# Nanobody edits against a Rubritalea DUF2750 protein

The target was a DUF2750 domain-containing protein from Rubritalea, possibly a single domain of it.

Target sequence: MTPAQREHVTSLTAAERHFHFIDKVVEHQAVWTLKKGEELLLFRDDNGKMSIPVWPHPDYAQVIAPSTWRNASVMRIDLDSFLNRTLPSCVKDDVHFLVFPVSDKKGNVVAAKDLQQELSDALENAKNKKPRTLDDLPTLPDDFIAQL

Starting nanobody, numbered sequentially rather than by an antibody scheme: EVQLQASGGGLVQAGGSLRLSCAASGRTYDIYKVAWFRQAPGKEREFVTAIIWSSGKTSYTDSVKGRFTISRDNAKNTVYLEMNSLKPEDTAVYYCATQVYFNLNDDDSEKNYNYWGQGTQVTVSS

Modelled complex:
């Protein structure tokens, strides 16, 4: 990831990064998070909820992980496994998600049930070739992840 | 980097009650789930009950449902196990343990628990 790409991402709002996350996760069929061994890292968010950080690309996780979450490795979860195994387990245990953080714990915190619904809706729209509509929210360039 | 201290064990007659405590210290902010396990003489250690720290959501193995209650006191970083209607079959060393990571593919298998307390003996006489 270039310095210019890093600066651009950090200039976005949490809402803009959240929209980009959903878009790119559906496009690339994968989610990235942090692991230790075979387990995912959890963190207590500012509201006291246990949250798992997620990114649409490993380069974003790598930029944050060394400075914030020592000794963690980046892990890829395919979208099918995320929807059908990870999210249901998180709903059961009331675990939340910190979406696309670019600094220590800054990003949208989303309940697992809501994230599950949002990704399912985005997949349905993609099957019908219906673009997502966020009238008030700017997006990242379509090829942003490809340049990383 | 989480230290756990289990206490409250002892000798009790069948039908009696005991309250176990599990006090956490160290990096307690990282604790996600706390569980009690027990190991009877000559048997493998087994899951008894767990509580999710943030939500208070609980789970129980079938043999203790309705008799045991797990609870938490967030201000004291302490989890309790209230054991009622005790039976000789409940005789075991009881261990508390914590998860600070989320396991994608497992339930409450002991391998998923990162930090363990020393056990406290519970003996139920007939």

Every structure and binding change described here was computed, and none was measured.

## CDR3 beside the target's Glu39 and Leu40

The first trial made the edit N103S in CDR3, where Asn103 had rested against the target's loop residue Glu39. The variant was a better predicted binder and became the parent. Ser103 only grazed Glu39, so no added contact explained the gain. A smaller side chain may have fitted more easily beside the target's loop.

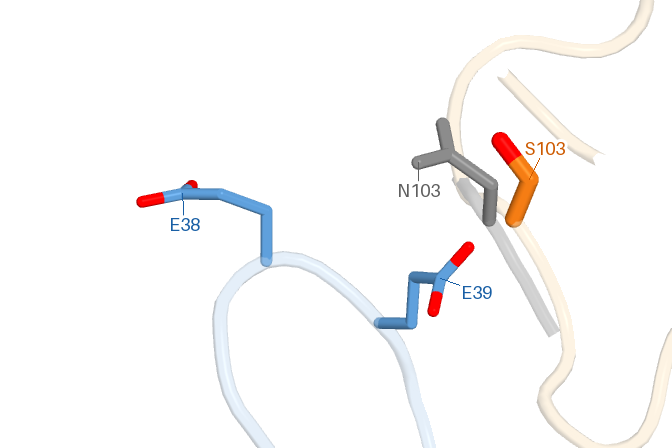
N103S beside the target's Glu38 and Glu39, with the old side chain in gray, the new one in orange and target residues in blue. These views use one predicted model apiece and draw its polar contacts as dashes; the text follows the consensus of the predictions, so the two can differ.

Trial 2, N112A, changed another CDR3 residue in faint contact with the target's Glu39. Predicted affinity was lower, and the edit was dropped. Ala112 had no lasting contact with the target, and the binder's Leu104 came away from the target's Leu40. A polar group may be useful this close to a carboxylate, and alanine offers none.

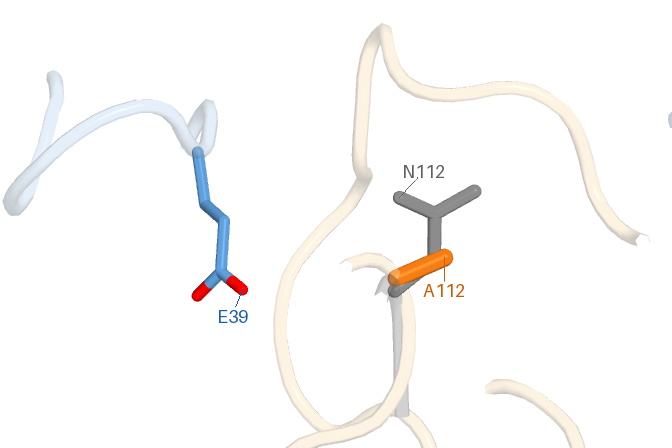
N112A and the target's Glu39.

Trial 3 introduced F102I. In CDR3, Phe102 had formed a backbone-to-backbone hydrogen bond with the target's Leu40, while its ring lay against target residues Leu40, Leu42, Ile52, Ser89, Cys90 and Val95. The edit was predicted to destabilize the complex severely and was discarded. No reliable binding arrangement emerged. Isoleucine is hydrophobic too, but it is smaller and branches next to the backbone, so it probably could not fill this largely nonpolar pocket as the ring had.

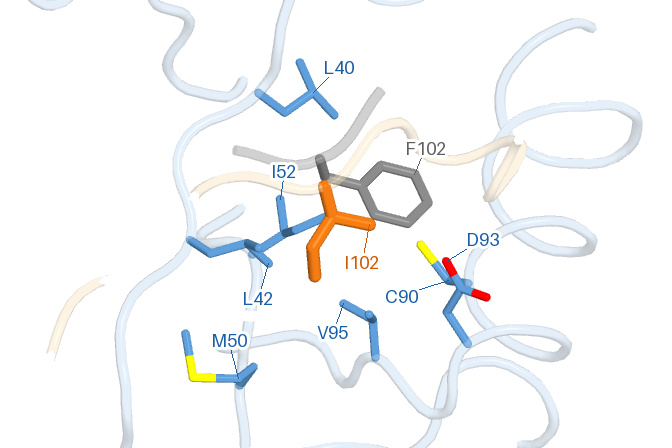
F102I laid onto the parent's pose, among the target's Leu40, Leu42, Met50, Ile52, Cys90, Asp93 and Val95.

## CDR1 and CDR2 around the target's Arg44 and Lys92

Trial 4 made Y29E in CDR1. In the parent, Tyr29 had leaned on the target's strand residue Arg44 and hydrogen-bonded to it through the binder's backbone. The edit was computed to be favorable and joined N103S in the parent. Glu29 kept only a marginal contact with Arg44, and the binder's Asp106 moved close to the like-charged Asp93 of the target. Neither change accounted for the improvement. Loose attraction between glutamate and arginine was plausible, but no salt bridge appeared.

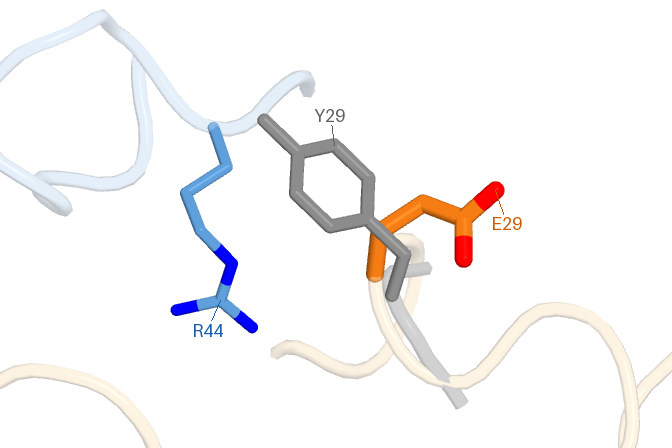
Y29E next to the target's Arg44.

Trial 5 paired S54N with K57S in CDR2. Ser54 had brushed the target's Arg44, Gly48, Lys49 and Met50, and Lys57 had hydrogen-bonded to the backbone of the target's Lys92. The variant was a much poorer predicted binder and was set aside. Its placement on the target was uncertain. Serine may have been too short to keep the lysine's bond, or asparagine may have crowded position 54; the trial could not separate these effects.

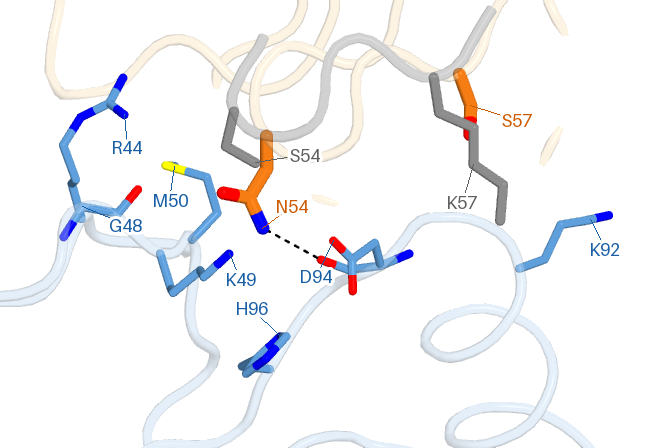
S54N and K57S with the target's Arg44, Gly48, Lys49, Met50, Lys92, Asp94 and His96.

Trial 6 combined S54R, at the same lightly touching serine, with D106N in CDR3. Asp106 had lain against the target's Ser89 and formed a salt bridge with its Lys92, while sitting near its Asp93. Predicted affinity fell sharply, and neither edit was kept. The model found no convincing pose. Arginine would have brought bulk and positive charge toward the target's Arg44 and Lys49, and asparagine would have given up the salt bridge. Either could have been responsible.

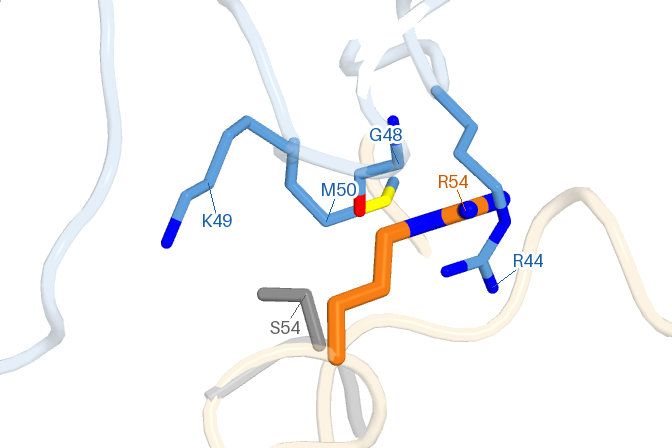
S54R laid onto the parent's pose, near the target's Arg44, Gly48, Lys49 and Met50.

In trial 7 the edit was I31E, at a CDR1 residue whose backbone had hydrogen-bonded to the target's Arg44. It was computed to be strongly unfavorable, and the parent stood. The variant had no well-defined position on the target. Since the old contact ran through the backbone, it did not explain the loss. The nonpolar side chain may have supported the shape of CDR1 in a way that a charged one could not.

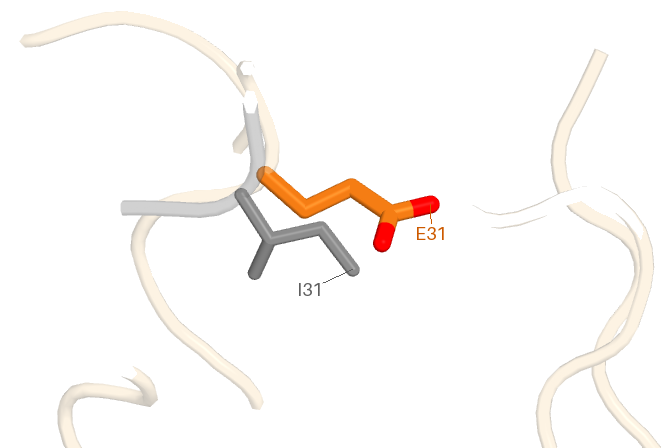
I31E, with no target residue close enough to be drawn.

## The target's Leu42, Met50 and Val95 patch and the adjoining loop

Trial 8 joined Y32L to N112H. Tyr32, in CDR1, had covered the target's Leu42, Met50, Asp93 and Val95 and hydrogen-bonded to Asp93, while Asn112 had just reached the target's Glu39. Together the edits were predicted to destabilize the complex greatly, and the pair was rejected. No dependable pose remained to inspect. Leucine lacks both the broad ring and the hydroxyl of tyrosine, making it the likelier cause, although it was not tested alone.

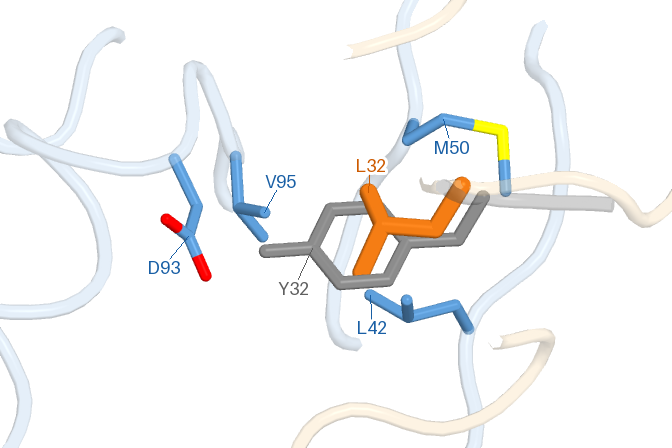
Y32L against the target's Leu42, Met50, Asp93 and Val95.

Trial 9 removed two hydroxyls with Y32F and Y101F. Tyr32 had made the contacts just described, and Tyr101 in CDR3 had lain along the target's Lys36, Glu39 and Leu41. This variant was a far poorer predicted binder and was not carried forward. Both rings kept their packing partners, but the hydrogen bond from position 32 to the target's Asp93 disappeared. The binder's Lys57 gained a bond to the backbone of the target's Val91, and its Asp106 moved away from Asp93. The lost hydrogen bond was the clearest candidate for the decline, though Y101F may have contributed.

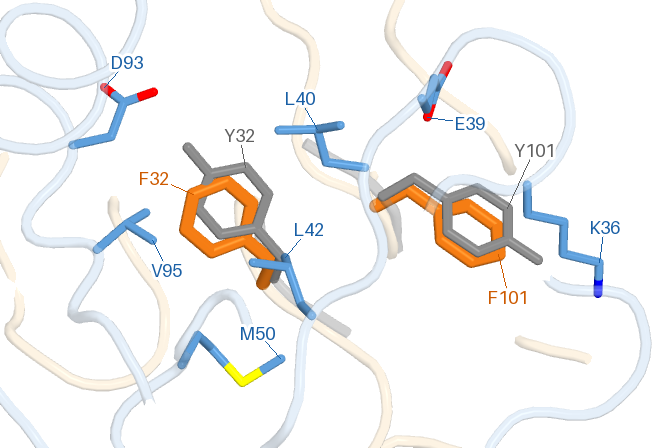
Y32F and Y101F with the target's Lys36, Glu39, Leu40, Leu42, Met50, Asp93 and Val95.

Trial 10 added a methyl group through S103T, where the binder's serine had been skimming the target's Glu39. Predicted affinity was much lower, so serine stayed. The model could not place the variant with confidence, and so light an original contact did little to explain this. Because unbranched asparagine had been tolerated here, branching next to the backbone may have disturbed CDR3 beside Phe102.

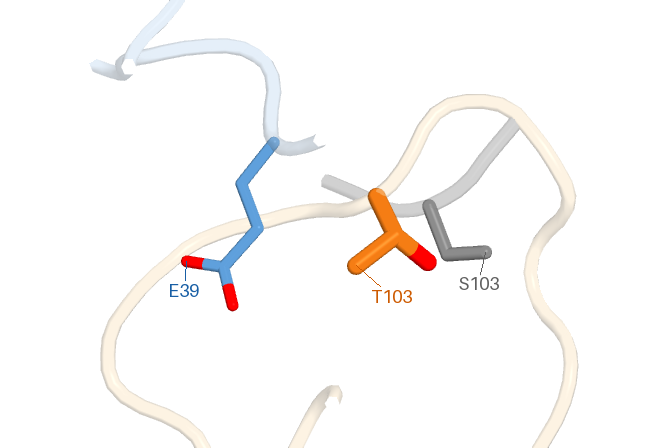
S103T beside the target's Glu39.

Trial 11 made F102L at the binder's phenylalanine that had filled the target's pocket and bonded to the backbone of its Leu40. The edit was computed to be highly unfavorable and was left out. As with isoleucine, no trustworthy pose resulted. Leucine branches farther from the backbone, so the shared problem was more likely the loss of the ring's size and flat shape.

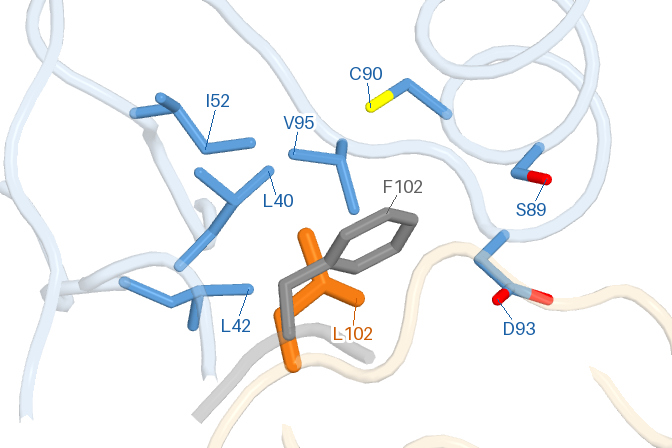
F102L among the target's Leu40, Leu42, Ile52, Ser89, Cys90, Asp93 and Val95.

Trial 12 changed the preceding CDR3 residues with V100P and Y101D. Val100 had made glancing contact with the target's Leu42, and Tyr101 had packed along its Lys36, Glu39 and Leu41. The result was a much poorer predicted binder, and the parent was retained. Its binding geometry was unresolved. Proline could have distorted the backbone leading into Phe102, while aspartate removed a ring and put negative charge near the target's Glu39. Their separate effects were unknown.

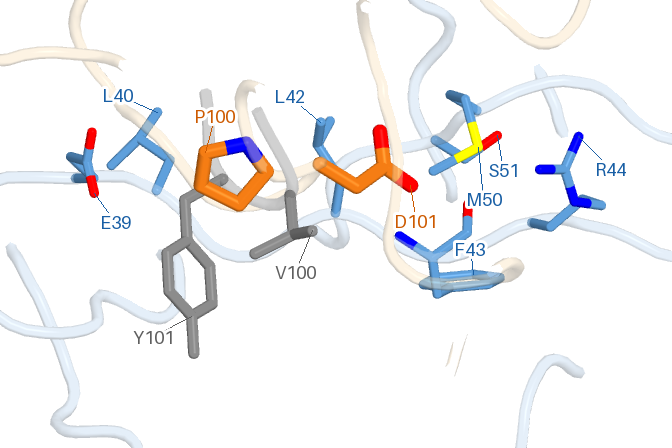
V100P and Y101D laid onto the parent's pose, with the target's Glu39, Leu40, Leu42, Phe43, Arg44, Met50 and Ser51.

## The target's Arg44, Glu39 and pocket revisited

Trial 13 made I31V, at the CDR1 residue that had bonded to the target's Arg44 through its backbone. Predicted affinity was essentially unchanged, and the parent kept isoleucine. Val31 preserved that hydrogen bond. In CDR3, Leu104 gained contact with the target's Thr86, and Asp107 replaced Asp106 both in the salt bridge to the target's Lys92 and in lying near its Asp93. Alongside the glutamate result, this suggested that position 31 needed nonpolar character more than an exact size.

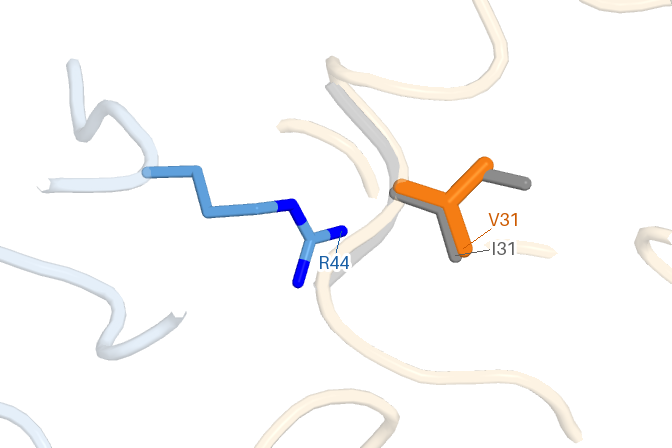
I31V near the target's Arg44.

Trial 14 combined D108F and N112H in CDR3. Asp108 had made no persistent contact with the target, and Asn112 had only brushed its Glu39. The pair was predicted to stabilize the complex, and both edits entered the parent. His112 hydrogen-bonded to Glu39, while Phe108 made no regular target contact. The binder's Trp53, Tyr101 and Ser103 gained packing against the target's Arg44, Leu40 and Glu39, respectively. Packing was lost between its Tyr32, Ser55 and Leu104 and the target's Asp93, Asp94 and Leu40, respectively.

The new hydrogen bond offered a plausible explanation, but Phe108 might have helped by reshaping the loop, so neither edit could take sole credit. Histidine's presence here also strengthened the suspicion that Y32L had caused the loss in trial 8.

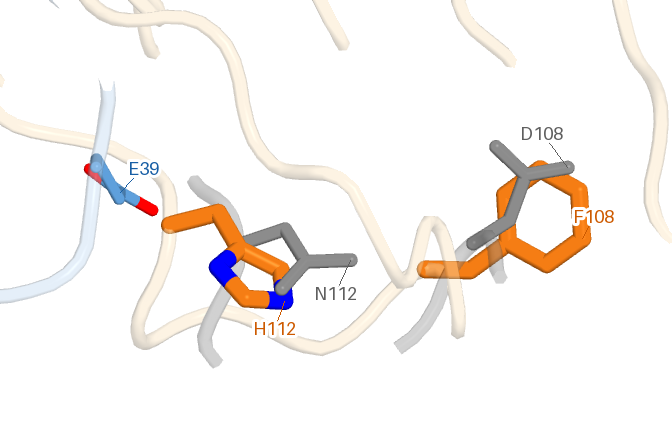
D108F and N112H with the target's Glu39.

Trial 15 applied F102L to this new parent, in which Phe102 still had the same pocket contacts and backbone bond. Predicted affinity was lower, and phenylalanine was retained. This time a pose could be examined. Leu102 kept the backbone bond to the target's Leu40 and packed against Leu40 and Leu42, but no longer reached the target's Ile52, Ser89, Cys90 or Val95. That supported the inference that the ring was needed to span the pocket.

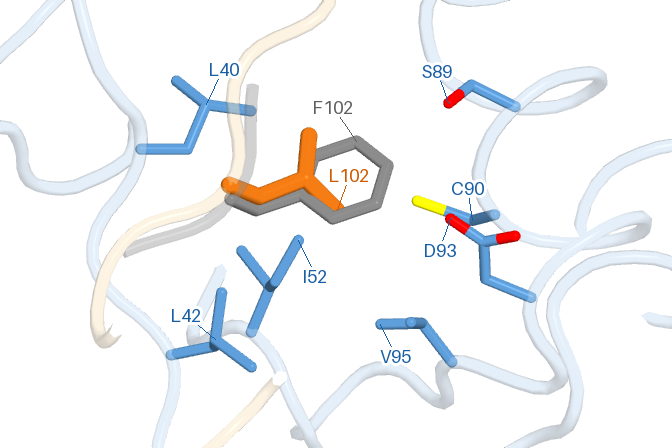
F102L with the target's Leu40, Leu42, Ile52, Ser89, Cys90, Asp93 and Val95.

## The final design and the target's preferences

The best design came from trial 14 and carried Y29E, N103S, D108F and N112H. It was a far better predicted binder than the starting nanobody, although its modelled interface was only moderately confident.

Final sequence: EVQLQASGGGLVQAGGSLRLSCAASGRTEDIYKVAWFRQAPGKEREFVTAIIWSSGKTSYTDSVKGRFTISRDNAKNTVYLEMNSLKPEDTAVYYCATQVYFSLNDDFSEKHYNYWGQGTQVTVSS

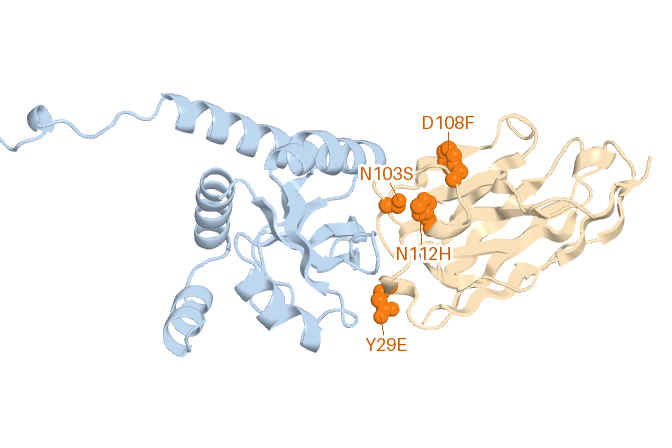
The whole final complex, with the target in pale blue, the binder in pale orange and the side chains that differ from the start as orange spheres.

The predictions favored an interface built around aromatic side chains. The binder's Phe102 filled the pocket of target residues Leu40, Leu42, Ile52, Ser89, Cys90 and Val95 and bonded to the Leu40 backbone. Its Tyr32 covered the target's Leu42, Met50 and Val95 while hydrogen-bonding to Asp93, and its Tyr101 lay along the target's Lys36, Glu39, Leu40 and Leu41. The evidence was firmest for Phe102, since the tyrosines were changed only in paired edits.

Around that core, the predictions favored a small, unbranched serine at binder position 103 and a hydrogen-bonding side chain at 112, both facing the target's Glu39. Near the target's Arg44, they preferred glutamate to tyrosine at binder position 29 and accepted isoleucine or valine at 31. The contribution of Phe108 remained unresolved.

The predictions argued against aliphatic replacements at binder position 102, threonine at 103, glutamate at 31 and alanine at 112. On the weaker evidence of paired edits, they also discouraged removing the tyrosine hydroxyls, enlarging Ser54, placing proline at 100 or aspartate at 101, and giving up the side chains of Lys57 and Asp106 beside the target's Lys92.